# Designing an antibody Fv against mRNA interferase

The target is an mRNA interferase from Bacteria candidate phyla: MNDFDSWNILKQKIHARSSAFGLYANSGDVWIASLGQNIGVEQNGKGINFARPVLIVSKFNSQMVWVVPLSTKQKKVDFYFNFVDPYKQPNSLILAQLRLISTKRLKRKIYKLPKNQLDDIKNRLKTYL

The starting Fv, with heavy and light chains each numbered sequentially: VH: EVKLLESGPGLVQPSQTLSLTCTVSGFSVDKFEISWVRQPPGKGLEWIAAIDLDGIKFYNSALKSRLSINRDTSKSQVFLKMNSLQTEDTAIYFCTRSSSLYGALYWGPGTMVTVSS VL: DIQMTQSPPSLSASLGDKVTITCQASQDISNFLAWYQQKPGKAPRQLIRYASTLTLGTPSRFSGSGSGRDFSFSISNVASEDIASYYCLQTSNLLTFGAGTKLEIK

Predicted complex (target, then binder):
Amino acid sequence: MNDFDSWNILKQKIHARSSAFGLYANSGDVWIASLGQNIGVEQNGKGINFARPVLIVSKFNSQMVWVVPLSTKQKKVDFYFNFVDPYKQPNSLILAQLRLISTKRLKRKIYKLPKNQLDDIKNRLKTYL
Amino acid sequence: EVKLLESGPGLVQPSQTLSLTCTVSGFSVDKFEISWVRQPPGKGLEWIAAIDLDGIKFYNSALKSRLSINRDTSKSQVFLKMNSLQTEDTAIYFCTRSSSLYGALYWGPGTMVTVSS
Amino acid sequence: DIQMTQSPPSLSASLGDKVTITCQASQDISNFLAWYQQKPGKAPRQLIRYASTLTLGTPSRFSGSGSGRDFSFSISNVASEDIASYYCLQTSNLLTFGAGTKLEIK
């Protein structure tokens, strides 16, 4: 069974369940989220849950958030935001991969970024709009 | 400096309830996940419970009916209760700051719990 | 729940040997796997995370590899201070330790 078929099975299960984490999810949070198997350069998730850490940039309601995926690789390009997380680990945000997700995709909260870092990230995103 | 320290009763009798406390310093319990892990003498490590930064609780499915994890953020403490103790619950009990992303990096020294008549 | 099958349960090695320990997950866990060393009477110490990334302070003679369901951990140039039990830990869905491998030096 290829990854698209496996994701389609999981996707239906995610769709059918309630959004148990929507009340806990807030701007500045980093969550493990099921991003799925996607197209071309679009960010995929990994493993049985098709998951990857994401930063919630904006919360619109308990069902709908804008997220940016994290990467362990740091790069010197415009759309990479390099930082050190609360666990003292180097990371980056791939700002160009900003997307809407349902809070049904959220699996596990990992940490919350300091407000000043979140504000810097939001200001950087504004430069693309 | 991140530190964790377990405390508990040492010796308990079968059928009683175990109460363990993990006291932390160097971080706030509402910012990070804390897990409990046990190790019977001469045996391997077994994860038993966690409480995440929002207070959401997770339990080892084999033990879930007997476990309760709680915290008091103002006291920097995480608590574990285990009901209906049996001799096979004899183990060293550790608390650790855990993460789905980074695993368990910071551990307490553990506290020995012996369940015996 | 995800099961972790770790082998062998024990190893005996001479100083300077290379030894290898394996873990197999019951499901695809990507690279959400860590390796721990535990000496008697002590708490476990993480040596490796993400299957192959050395934790700060881990000597370079330790290495890990694998992705998905099959993982290996190796010690090259085994030294006397490597006498310990070794555990894998999956973190993809809750936490599950392997059963452990006891390393002895002959």

All structures and outcomes here come from computational prediction, not from laboratory measurement.

## The heavy-chain loops and light CDR3

Step 1. Heavy Tyr102, in CDR3, hydrogen-bonds to target Asp85 and Asn91 and rests against Asp85, Tyr87 and Gln89. Does binding survive heavy Y102T intact?

Result: No, predicted binding weakens sharply, and the starting design remains the current lead. The variant cannot be placed reliably on the target. Threonine keeps a hydroxyl but is probably too short to reach the same partners or replace the ring's broad surface.

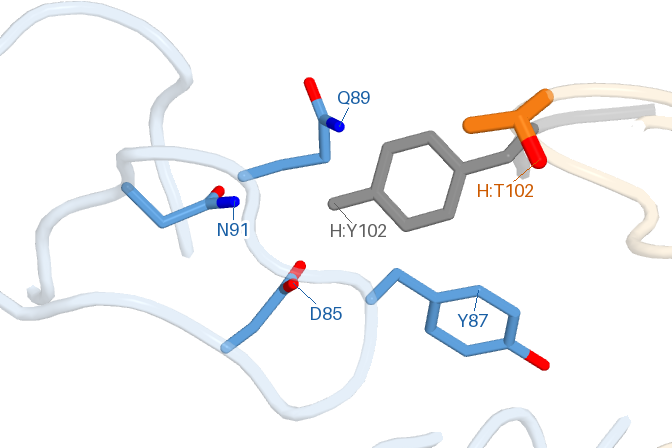
Heavy Y102T laid onto the earlier pose, with the old side chain gray, the new one orange, and target Asp85, Tyr87, Gln89 and Asn91 blue. Dashes in these pictures mark polar contacts in a single prediction; the text goes by what most predictions agree on, which may be fewer bonds.

Step 2. Heavy Asp54, in CDR2, forms a salt bridge with target Lys109, while heavy Ser99, in CDR3, lies against target Tyr87. Is heavy D54L/S99V a stronger binder than the current lead, or a weaker one?

Result: A much weaker one, by prediction, with no dependable binding arrangement. Two small polar side chains become hydrophobic and may suit their surroundings poorly, but their effects cannot be separated.

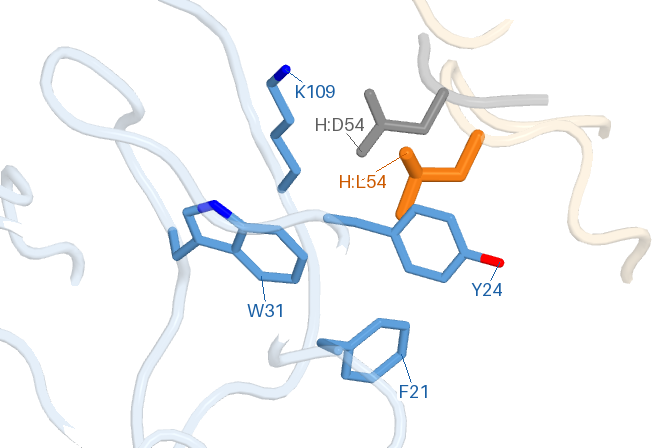
Heavy D54L with target Phe21, Tyr24, Trp31 and Lys109.

Step 3. Heavy Phe32, in CDR1, sits against target Pro86 and Tyr87, and heavy Ile56, in CDR2, meets Tyr24 on a target helix. How would binding shift with heavy F32Y/I56D?

Result: It is predicted to weaken greatly, and the new contacts are uncertain. Burying a charge against target Tyr24 could be costly, as could fitting an extra hydroxyl beside target Pro86.

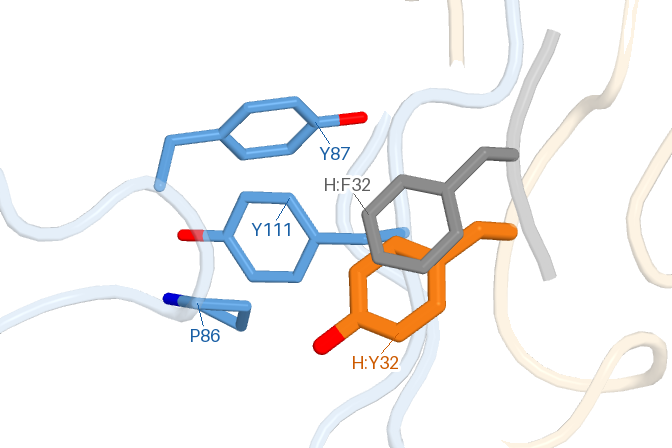
Heavy F32Y with target Pro86, Tyr87 and Tyr111.

Step 4. Heavy Ile56 contacts target Tyr24, while light Ser92, in CDR3, only grazes target Asn49. With heavy I56V/light S92D, does the binder's stickiness change?

Result: Yes, it is computed to be less sticky. No trustworthy placement emerges to show why, though valine offers less nonpolar surface and aspartate adds a charge at the rim.

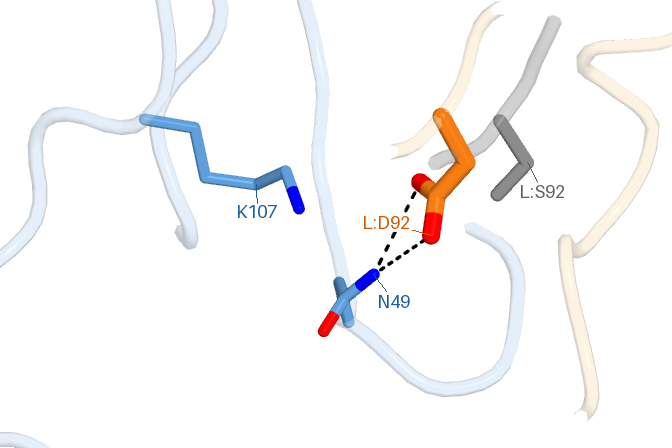
Light S92D with target Asn49 and Lys107.

Step 5. Heavy Leu53, in CDR2, lies across target Lys109 and Tyr111, and heavy Ser98, in CDR3, brushes target Tyr87. Does binding come through heavy L53F/S98P intact?

Result: No, modelled binding falls steeply, and the geometry of the complex is unresolved. The larger ring may crowd the target strand, or proline may distort the binder's loop.

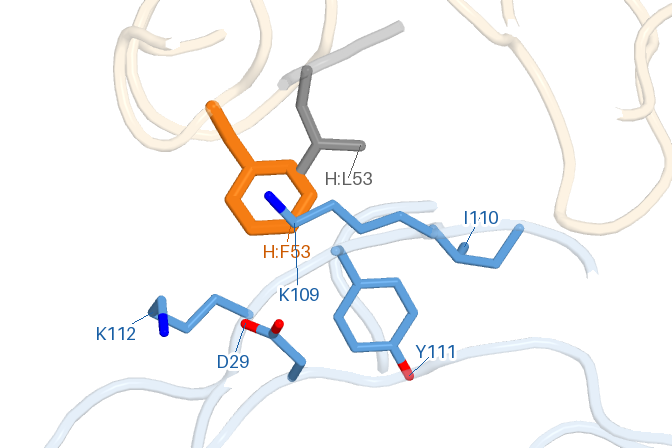
Heavy L53F with target Asp29, Lys109, Ile110, Tyr111 and Lys112.

## Around target Arg108

Step 6. Heavy Ser100, in CDR3, lightly touches target Arg108 and Ile110. Which better describes heavy S100A: stronger than the current lead, or weaker?

Result: Stronger, in the prediction, and it becomes the current lead. Alanine keeps both light contacts and also brushes target Ile32, while heavy Leu53 now rests on target Ile110. Dropping the hydroxyl plausibly suits a spot bordered by two isoleucines.

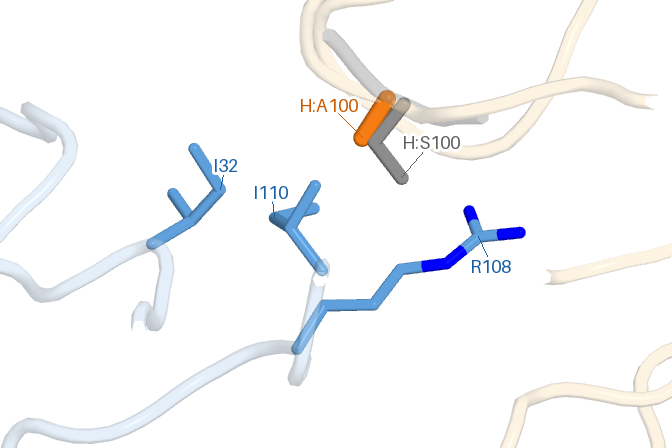
Heavy S100A with target Ile32, Arg108 and Ile110.

Step 7. Light Leu95, in CDR3, has no consistent contact with the target. How would binding shift if the binder took on light L95Y?

Result: It is expected to strengthen, and the substitution is carried forward. The tyrosine hydrogen-bonds to target Arg108, presumably through the hydroxyl at its tip. That bond seems to outweigh two lost contacts, heavy Leu53 with target Ile110 and heavy Ile56 with target Phe21.

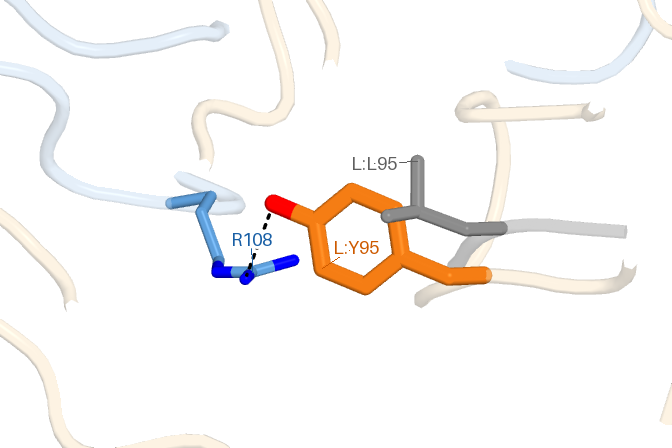
Light L95Y with target Arg108.

Step 8. In the current lead, heavy Ala100 presses against target Arg108, and light Tyr95 hydrogen-bonds to it. Does heavy A100S/light Y95F make the binder more or less sticky?

Result: Far less sticky, as modelled, so the current lead stands. The restored serine hydrogen-bonds to target Arg108, while phenylalanine, lacking a hydroxyl, only skims it. Each substitution removes a feature of an earlier gain, so both may contribute, and the new bond evidently does not compensate.

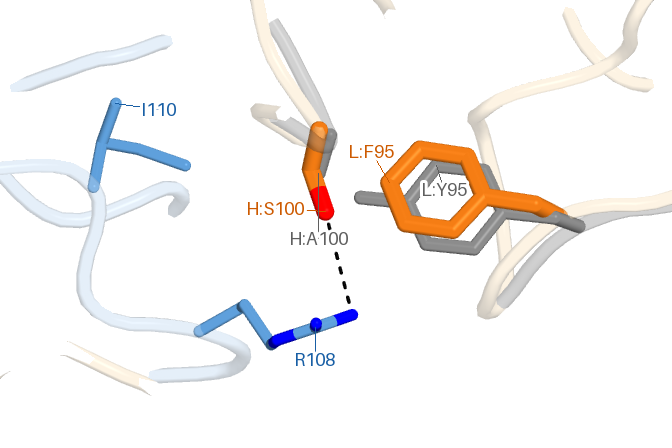
Heavy A100S/light Y95F with target Arg108 and Ile110.

Step 9. Heavy Phe58, in CDR2, lies against target Arg108. Does binding survive heavy F58Y intact?

Result: Yes, predicted binding is about the same, and the substitution is not kept. The new tyrosine makes glancing contact with target Phe21 and Arg108, while light Tyr95 settles against that arginine. These small changes may cancel.

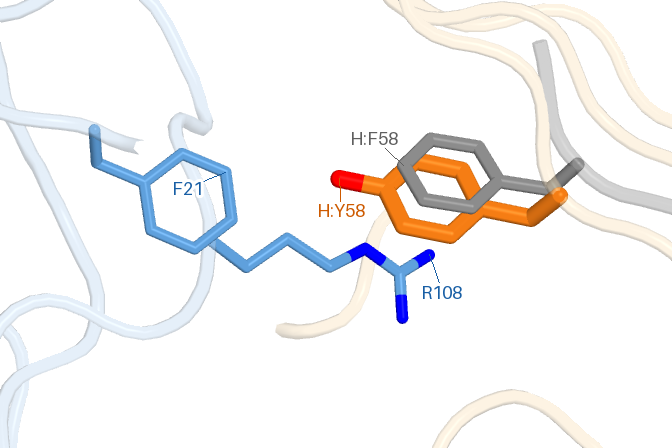
Heavy F58Y with target Phe21 and Arg108.

Step 10. Heavy Glu33, in CDR1, forms a salt bridge with target Arg108. Is heavy E33D a stronger or a weaker binder than the current lead?

Result: It is predicted to be far weaker. Aspartate holds no lasting contact with the target. The charge is unchanged, but a side chain one methylene shorter apparently cannot carry it to the arginine.

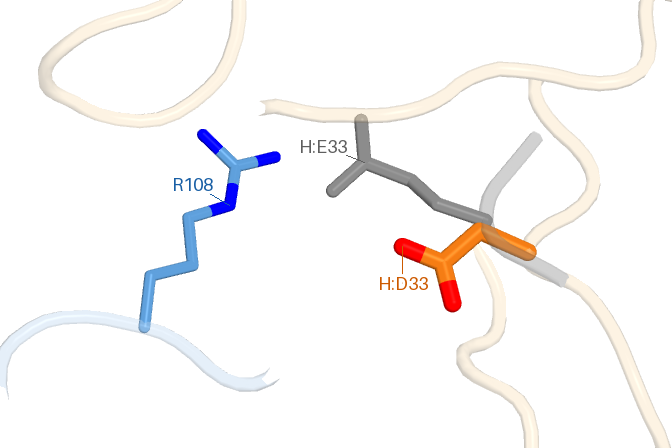
Heavy E33D with target Arg108.

## Along target Lys109 and Ile110

Step 11. Heavy Ile56 rests on target Tyr24, and heavy Leu101, in CDR3, on target Ile110. How would binding respond to heavy I56F/L101I?

Result: It would likely weaken, according to the prediction. Both new side chains keep the same partners, so the contacts do not explain the loss. A poorer fit of shape at either position is possible.

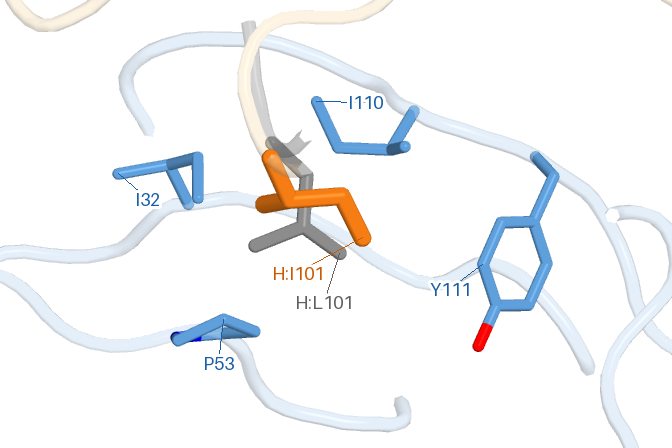
Heavy L101I with target Ile32, Pro53, Ile110 and Tyr111.

Step 12. Heavy Asp54 lies against target Lys109 and pairs with its charge. With heavy D54Q, does stickiness toward the target change?

Result: No, it is computed to be about equally sticky, and the current lead stays. Glutamine gives up the salt bridge but contacts target Trp31 and Lys109. Heavy Leu53 regains target Ile110, while heavy Ile56 leaves target Tyr24. New packing may offset the losses, which suggests that lost charge alone does not explain step 2.

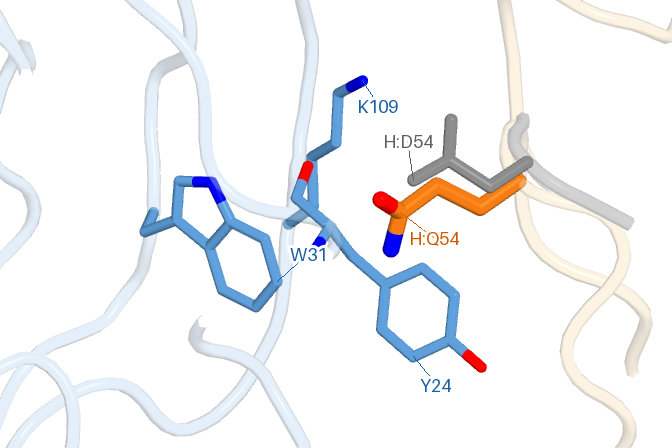
Heavy D54Q with target Tyr24, Trp31 and Lys109.

## The target loops at Tyr87 and Lys46

Step 13. Heavy Tyr102 still hydrogen-bonds to target Asp85 and Asn91 and nestles against Asp85, Tyr87 and Gln89. Does binding stay intact with heavy Y102L?

Result: No, predicted binding drops heavily, leaving no reliable placement. Leucine supplies hydrophobic bulk without a ring or hydroxyl. Together with step 1, this suggests that neither bulk nor a short polar group can replace tyrosine.

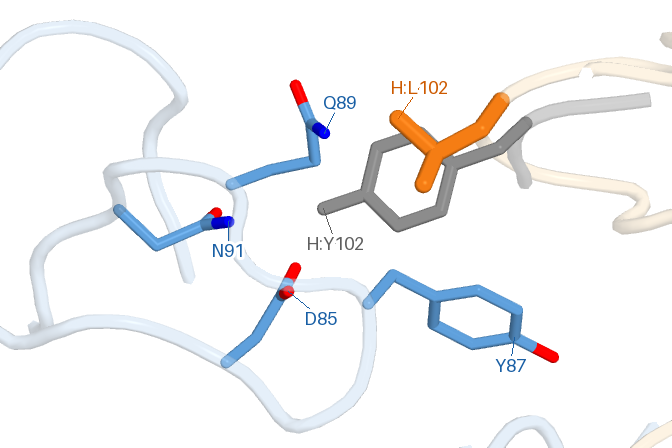
Heavy Y102L with target Asp85, Tyr87, Gln89 and Asn91.

Step 14. In light CDR1, Ser30 rests against target Lys46, and light Phe32 has no persistent target contact. Is light S30G/F32L stronger than the current lead, or weaker?

Result: Stronger, as modelled, and both substitutions are kept. Glycine only grazes target Lys46 and Gly47, and leucine finds no steady partner, so these contacts do not account for the gain. A more flexible, less bulky loop may settle better, but neither substitution is tested alone.

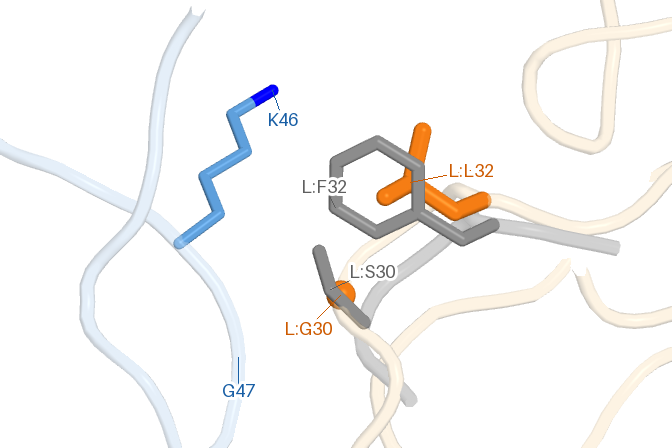
Light S30G/F32L with target Lys46 and Gly47.

## The whole interface

The best design carries heavy S100A and light S30G/F32L/L95Y. It is predicted to bind far better than the start, with a confidently modelled interface.

Its sequence: VH: EVKLLESGPGLVQPSQTLSLTCTVSGFSVDKFEISWVRQPPGKGLEWIAAIDLDGIKFYNSALKSRLSINRDTSKSQVFLKMNSLQTEDTAIYFCTRSSALYGALYWGPGTMVTVSS VL: DIQMTQSPPSLSASLGDKVTITCQASQDIGNLLAWYQQKPGKAPRQLIRYASTLTLGTPSRFSGSGSGRDFSFSISNVASEDIASYYCLQTSNLYTFGAGTKLEIK

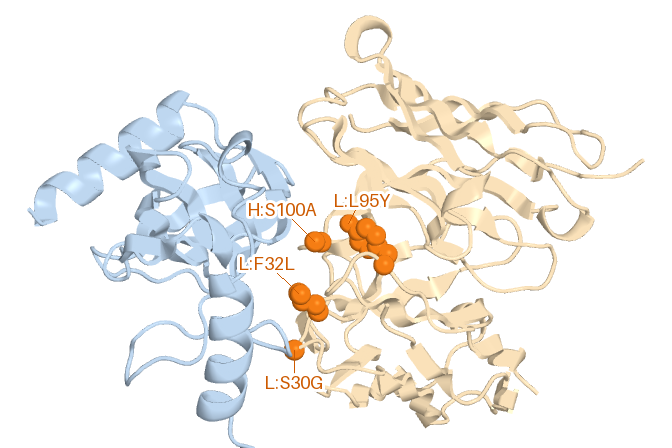
The final complex, with the target pale blue, the binder pale orange, and side chains that differ from the start as orange spheres.

The predictions favor a binder that holds two main patches. Around target Asp85 to Asn91, they want tyrosine at heavy 102, offering both a ring and hydrogen bonds. Heavy Phe32 and Ser99 add packing there, and light Arg49, in the framework, hydrogen-bonds to target Gln89.

Along the target strand from Arg108 to Tyr111, they favor glutamate's reach at heavy 33, a small nonpolar alanine at heavy 100, and tyrosine at light 95, although its bond to target Arg108 is not among the final model's main contacts. Heavy Leu53 and Leu101 cover target Ile110. There is some latitude at heavy 54, for aspartate or glutamine, and at heavy 58, for phenylalanine or tyrosine.

At a third patch, light Asp28 forms a backbone hydrogen bond with target Ile48, and the predictions prefer light Gly30 and Leu32 as a pair in that loop.

They argue against shortening heavy Glu33 or trading heavy Tyr102 for a smaller, nonaromatic residue. Changes at heavy 32, 53, 56, 98, 99 and 101 and light 92 also call for caution, though these lose only in pairs and their individual costs remain unknown.